User: What is the target?

Reply: It is a cupin 2 conserved barrel domain protein from Methanosphaerula palustris.

User: Here are the sequences.

Target: MIYDTATSPYIRVMDNSLLCELIHPGKTQDDIKIRYRLAHVFVLKGESTLPRLLKNSAEVYYMIRGQGLMHIDEQADSIDAGQAVVIPAGSVQFISNTGEKDLEFLAIVDPMWDKADEICIPCNR

Starting minibinder: SGILEELEELMKEYREIMKDNPEMREIMEAFFERFRELIEEIEEKPSEELIEDLRLAVKLMKVYIASGMLPEEVNEMVEVLEDYLEELEQ

Folding the sequences together gives this model.
């Protein structure tokens, strides 16, 4: 089964990123035996996501293009194309676009993303 | 409750400190509303899940302070909430 960003919408989500959900095992009629959510994400030039955490899921970003500053709890590290980062369950995270072009990455949430698991207090009020 | 009254007194001070910064004020009001909601639920019927939600909300606020999205003056609310959480876990 092939999933394509050309046939799935990008939406502005709670943390202010533009996200296209490609694969969510709980939202498909296909019997796919994976337990993680895969999304394609943009953070536009000059933007940052809002701090949030997932109570029970870990998240992995794999950077496709651009340059960012990855914040996990009180630590911040630069992150570039070709690098990956693991955000443990319960860690507060946000990523800033520090580059000249849109920051583009894959986001994996394992177990699959669930709205009830996310804490993002001042987000989308 | 004693904890809610203490938070209300802090919020009176914070609203004055942030009167000329509506963005920070809006963030602070959102945190206060969530803390009040959680504390009211905990005091009505405590549960491990509610206590953990409060702990995680406090953890999130600490990152807002550390990143400069909230001023250091609001750290006193974090201290009050951490003391409250410690009492709940005994």

Where does the binder sit?

Reply: It covers a patch of loops and strands. Binder helix 3 lies across the target's Pro51, Leu53, Val92 and Phe94, with salt bridges from binder Asp53 to target Lys55 and binder Lys59 to target Asp73. Helix 2 rests against the target's Ile121 and Pro122. All structures and outcomes here are computed predictions rather than measurements.

User: Binder Glu49, in helix 3, only grazes target Lys55. Does Glu49Val weaken binding?

Reply: No, predicted binding looks unaffected. Valine makes no lasting contact with the target, and the glutamate's brush with the lysine was probably worth little. The starting design remains the current lead.

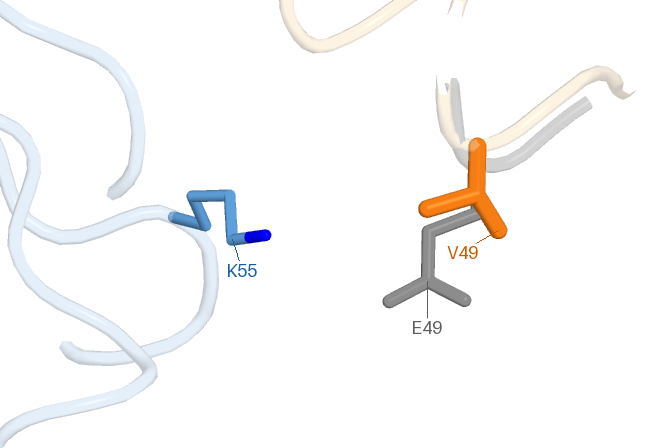
Glu49Val near target Lys55, with the old side chain in gray, the new one in orange and target residues in blue. These views use one predicted model apiece and draw its polar contacts as dashes; only those that persist from model to model count as bonds in the text.

User: Binder Ser67, in helix 3, rests on target Phe94. If the current lead acquires Ser67Gln, which way would binding move?

Reply: Probably nowhere; the prediction stays flat. Glutamine still meets Phe94. Binder Tyr64 gains a hydrogen bond to the backbone of target Pro51, while binder Val63 and Met69 lose touch with target Asp73 and Phe94, respectively. These shifts may cancel, and the mutation is left behind.

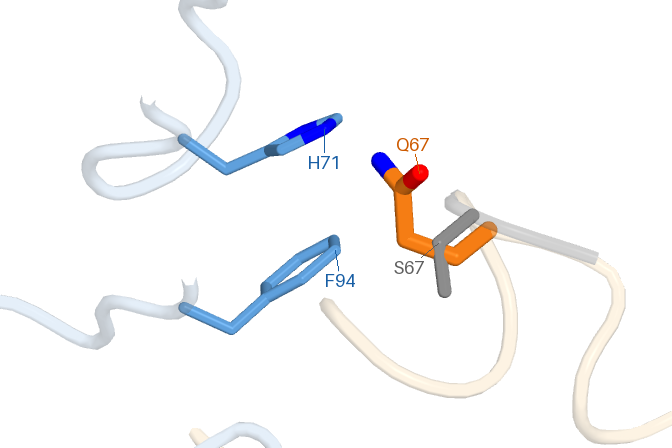
Ser67Gln with target His71 and Phe94.

User: Take the same serine on Phe94. Is Ser67Trp deleterious to binding?

Reply: No, it is predicted to be advantageous. Tryptophan keeps Phe94, reaches the target's His71, Glu74, Gln75 and Ala76, and hydrogen bonds to the backbone of Asp73. Binder Ala66 also comes against Glu74. The indole likely suits this partly polar surface because it combines a broad face with a hydrogen bond donor. This variant becomes the current lead.

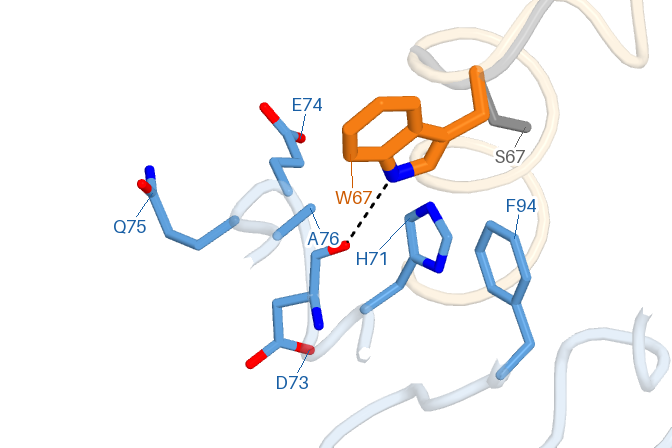
Ser67Trp with target His71, Asp73, Glu74, Gln75, Ala76 and Phe94.

User: So binder Ala66, in helix 3, now touches target Glu74. Does Ala66Phe improve or worsen binding?

Reply: It improves predicted binding. The partner is still Glu74, but a ring can presumably cover more of the glutamate's hydrocarbon stem than a methyl group can. The current lead now carries Ala66Phe/Ser67Trp.

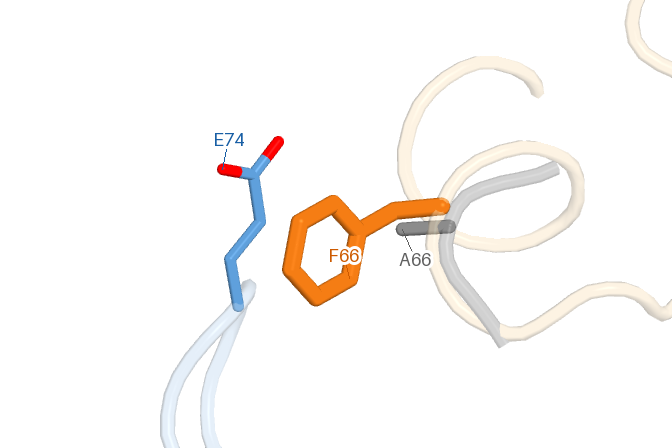
Ala66Phe with target Glu74.

User: Binder Met69, in the loop after helix 3, lies against target Pro51 and Phe94. Does Met69Trp hurt binding?

Reply: No, modelled binding is essentially unchanged. Tryptophan keeps both partners and adds target Leu50. Binder Leu60 also reaches target Arg52, and binder Tyr64 hydrogen bonds to the Pro51 backbone. The contacts don't explain why these additions bring no gain. Methionine stays.

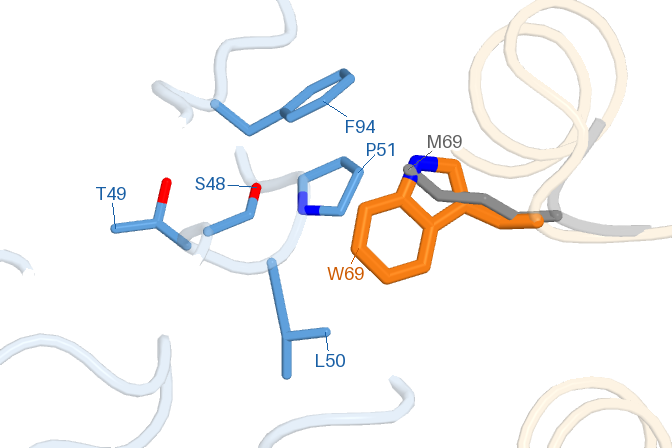
Met69Trp with target Ser48, Thr49, Leu50, Pro51 and Phe94.

User: Binder Lys45, in the loop before helix 3, has no stable contact with the target. True or false: Lys45Gly would favor binding.

Reply: False; binding is expected to be unaffected. Glycine makes no contact either, and any added flexibility seems not to reach the interface. The current lead keeps its lysine.

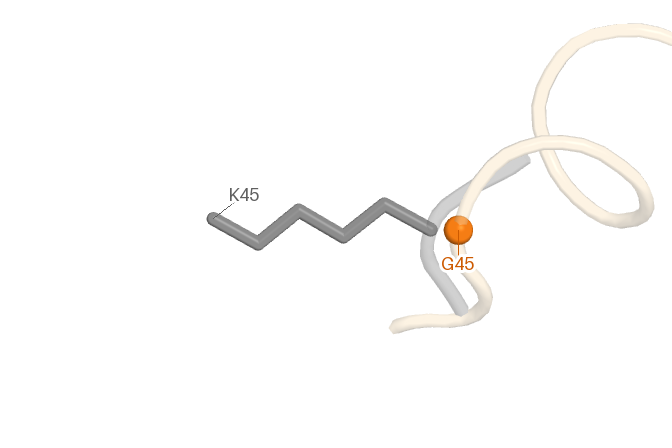
Lys45Gly, with no target residue close enough to draw.

User: Binder Tyr84, in helix 4, is also clear of the target. Does Tyr84Arg weaken binding?

Reply: No, the prediction is about the same. Arginine finds no partner on the target, so the new charge is probably too remote to matter. It is not carried forward.

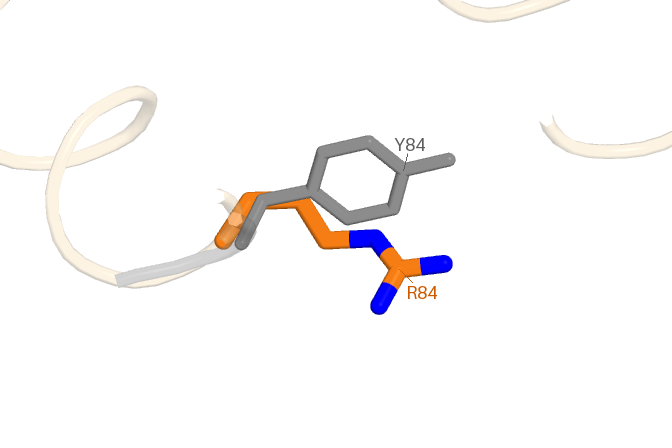
Tyr84Arg, with no target residue nearby to show.

User: Back to binder Phe66, which leans on target Glu74. If the current lead acquires Phe66Lys, which way would binding move?

Reply: Downward, according to the prediction. Lysine touches Glu74 but forms no salt bridge, despite the opposite charges. Next door, binder Trp67 loses its hydrogen bond to Asp73 and its packing against Glu74 and Gln75. A flexible, charged side chain may support the tryptophan's position less well than a ring does, so Phe66 stays.

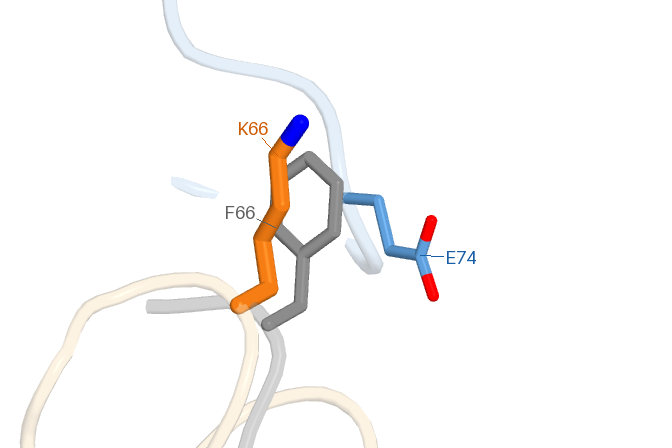
Phe66Lys with target Glu74.

User: Binder Glu6, in helix 1, doesn't engage the target. Is Glu6Ala deleterious?

Reply: No, it is predicted to be neutral. Alanine is also out of contact, and both residues sit comfortably in helices. The current lead is unchanged.

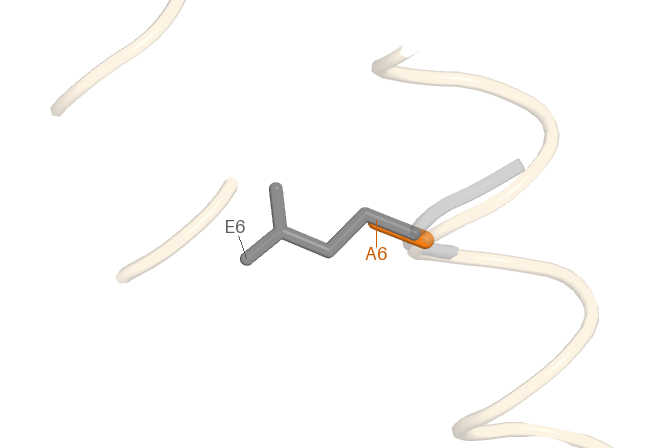
Glu6Ala, with no target residue within drawing range.

User: Binder Glu26, in helix 2, has no persistent target contact. Does Glu26Asp improve or worsen binding?

Reply: Neither; it looks neutral in the model. Aspartate keeps the charge on a shorter side chain and likewise holds no partner, so Glu26 stays.

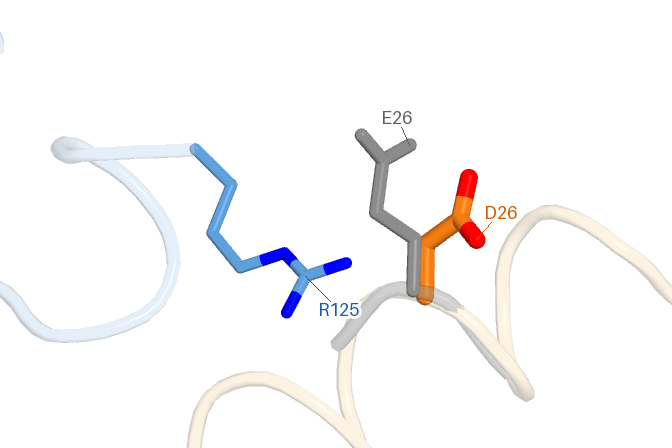
Glu26Asp near target Arg125.

User: At that same unengaged glutamate, does Glu26Tyr hurt binding?

Reply: No, computed binding is essentially unchanged. Tyrosine does reach target Pro122, and aromatic rings often pair well with proline, but this contact may be too peripheral to count. It is not adopted.

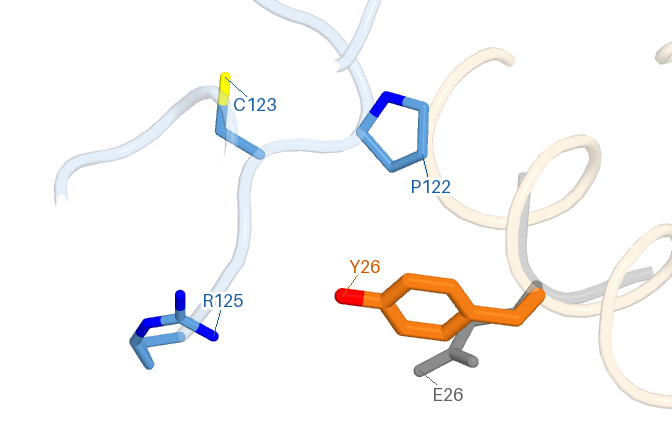
Glu26Tyr with target Pro122, Cys123 and Arg125.

User: Binder Ala30, in helix 2, sits against target Pro122. True or false: Ala30Glu would favor binding.

Reply: False; predicted binding is unaffected. Glutamate still touches Pro122, while binder Leu60 slips off target Ile119. Perhaps this edge of the interface leaves room for the charge to face water. The current lead retains alanine.

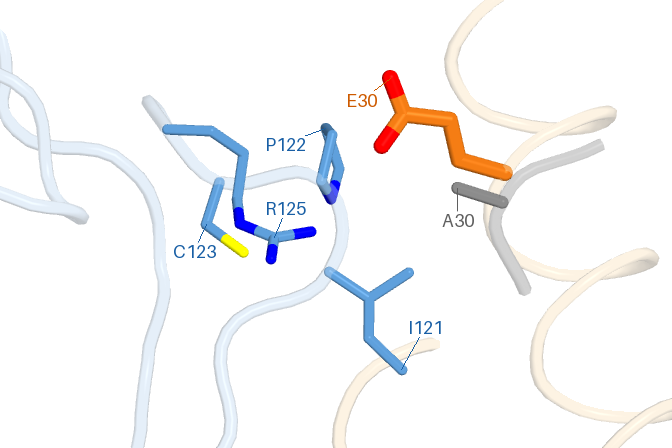
Ala30Glu with target Ile121, Pro122, Cys123 and Arg125.

User: Binder Trp67 covers the target's His71, Glu74, Gln75, Ala76 and Phe94, and hydrogen bonds to the Asp73 backbone. Does Trp67Leu weaken binding?

Reply: Yes, the predicted loss is large. Leucine keeps only Phe94, and binder Met69 loses its own contact with that residue. Like serine and glutamine, leucine fails to span the patch, which suggests that the indole's reach and hydrogen bond matter more than hydrophobicity alone. Trp67 stays.

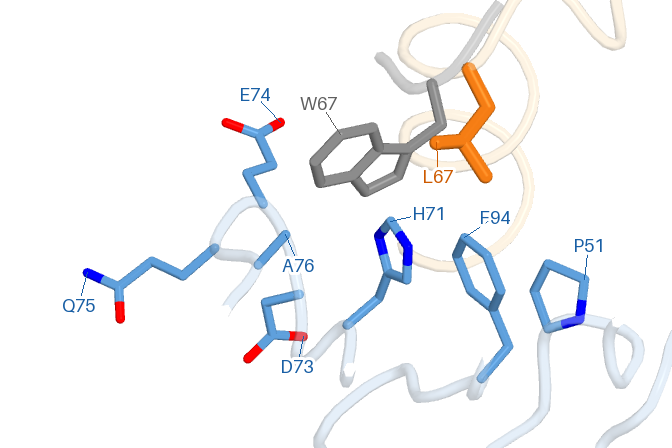
Trp67Leu with target Pro51, His71, Asp73, Glu74, Gln75, Ala76 and Phe94.

User: Binder Phe32 is in helix 2 but makes no regular contact with the target. If the current lead acquires Phe32Tyr, where would binding go?

Reply: Probably nowhere; it stays level in the prediction. The added hydroxyl finds nothing on the target, and phenylalanine is kept.

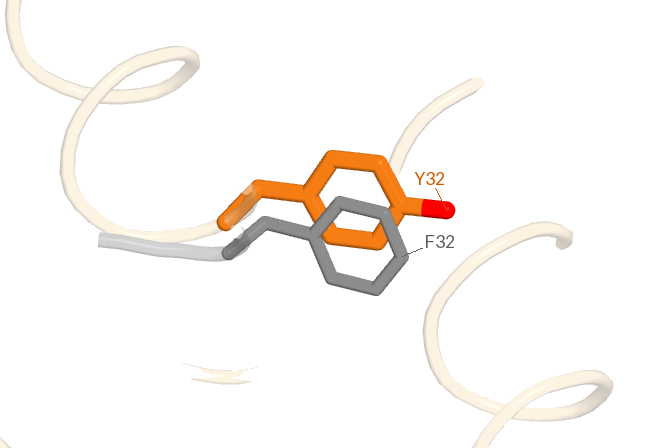
Phe32Tyr, with no target residue near enough to appear.

User: Binder Leu60, in helix 3, nestles among the target's Pro51, Val92, Ile119, Cys120 and Ile121. Is Leu60Lys deleterious?

Reply: Yes, it is predicted to be deleterious. Lysine still packs against Pro51, Val92 and Ile121, and hydrogen bonds to the backbones of Pro51 and Ile119. Binder Asp53 also picks up Ile119. However, packing from position 60 onto Ile119 and Cys120 disappears, and binder Ile27 and Tyr64 both lose target Pro122. The new bonds probably cannot repay the cost of burying a charge in nonpolar surroundings. Leucine stays.

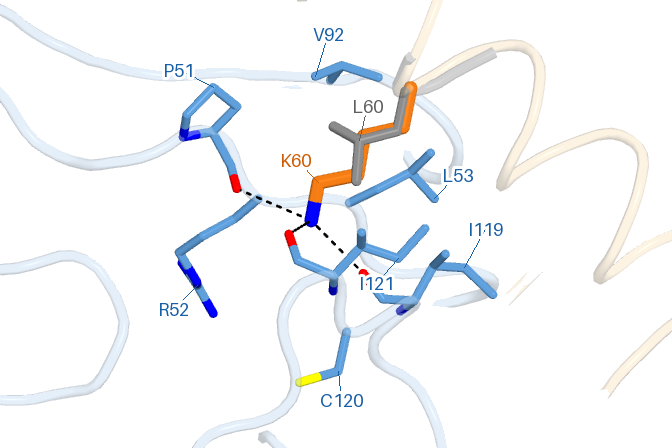
Leu60Lys with target Pro51, Arg52, Leu53, Val92, Ile119, Cys120 and Ile121.

User: Binder Ala57, in helix 3, just brushes target Ile121. Does Ala57Gly improve or worsen binding?

Reply: Neither; the prediction looks neutral. Glycine is just as marginally in contact, so the methyl group seems to add little. The current lead keeps Ala57.

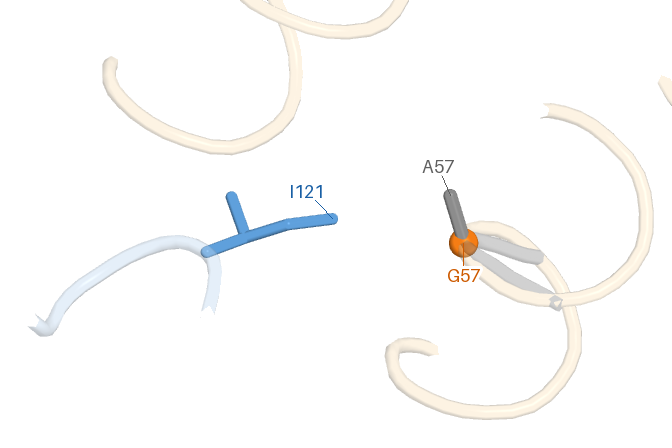
Ala57Gly near target Ile121.

User: Binder Phe31, in helix 2, presses against target Ile121. Does Phe31Val hurt binding?

Reply: Yes, it hurts predicted binding. Valine still touches Ile121, and binder Leu60 loses target Ile119. That loss also occurs with the neutral Ala30Glu, so it is unlikely to be the whole explanation. Valine may fill the space beside Ile121 less well, and its branched shape is less suited to a helix. Phe31 stays.

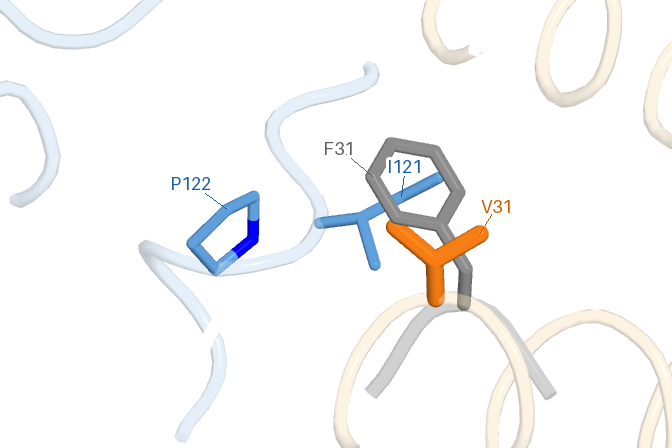
Phe31Val with target Ile121 and Pro122.

User: Return to binder Glu26, with no settled partner on the target. True or false: Glu26Gln would favor binding.

Reply: False; binding is expected to be unaffected. Glutamine has no lasting contact either. Together with aspartate and tyrosine, it suggests that neither charge nor size matters much here. The current lead stands.

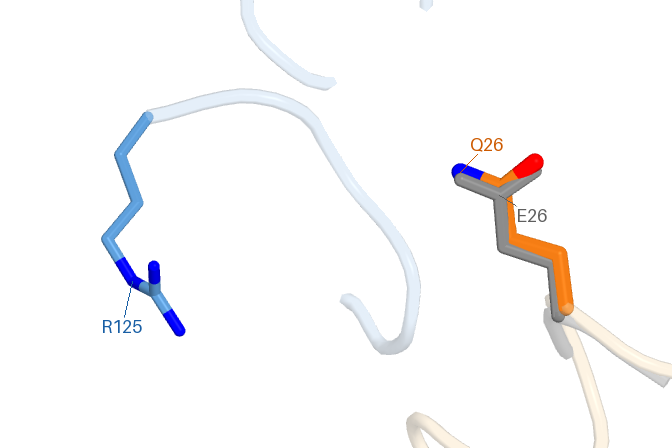
Glu26Gln near target Arg125.

User: Which design comes out best overall?

Reply: The one carrying Ala66Phe/Ser67Trp. It is predicted to bind far better than the start, and its modelled interface is confident.

Final sequence: SGILEELEELMKEYREIMKDNPEMREIMEAFFERFRELIEEIEEKPSEELIEDLRLAVKLMKVYIFWGMLPEEVNEMVEVLEDYLEELEQ

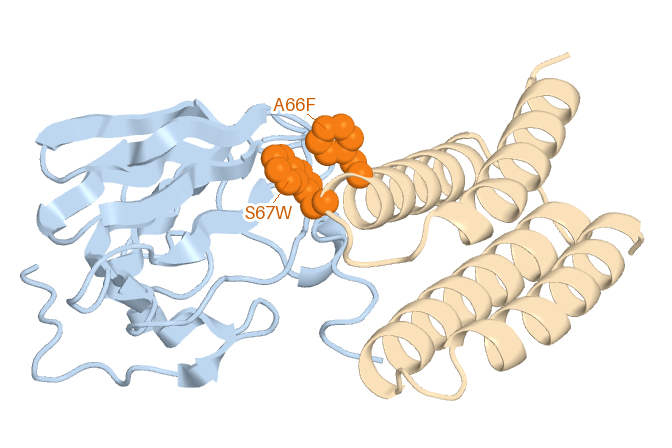
The whole final complex, with the target in pale blue, the binder in pale orange and the side chains that differ from the start as orange spheres.

User: What does this target want from a binder?

Reply: The predictions favor a nonpolar center with aromatic residues beside it. At binder position 67 they favor tryptophan, spanning the target's His71, Glu74, Gln75, Ala76 and Phe94 and bonding to the Asp73 backbone. At 66, phenylalanine against target Glu74 does better than alanine or lysine. Position 60 suits leucine in the hydrophobic patch around target Pro51, Val92 and Ile121, and position 31 suits a large ring against Ile121.

The binder's Asp53 and Lys59 salt bridges, and packing by Ile27, Arg34, Leu56, Val63 and Tyr64, complete the modelled interface, though no variant tests them directly. Extra contacts from positions 26 and 69 bring no predicted gain, nor do the mutations away from the interface. The predictions argue against burying a charge at 60, trading the ring at 66 for lysine, or shrinking the aromatic side chains at 31 and 67.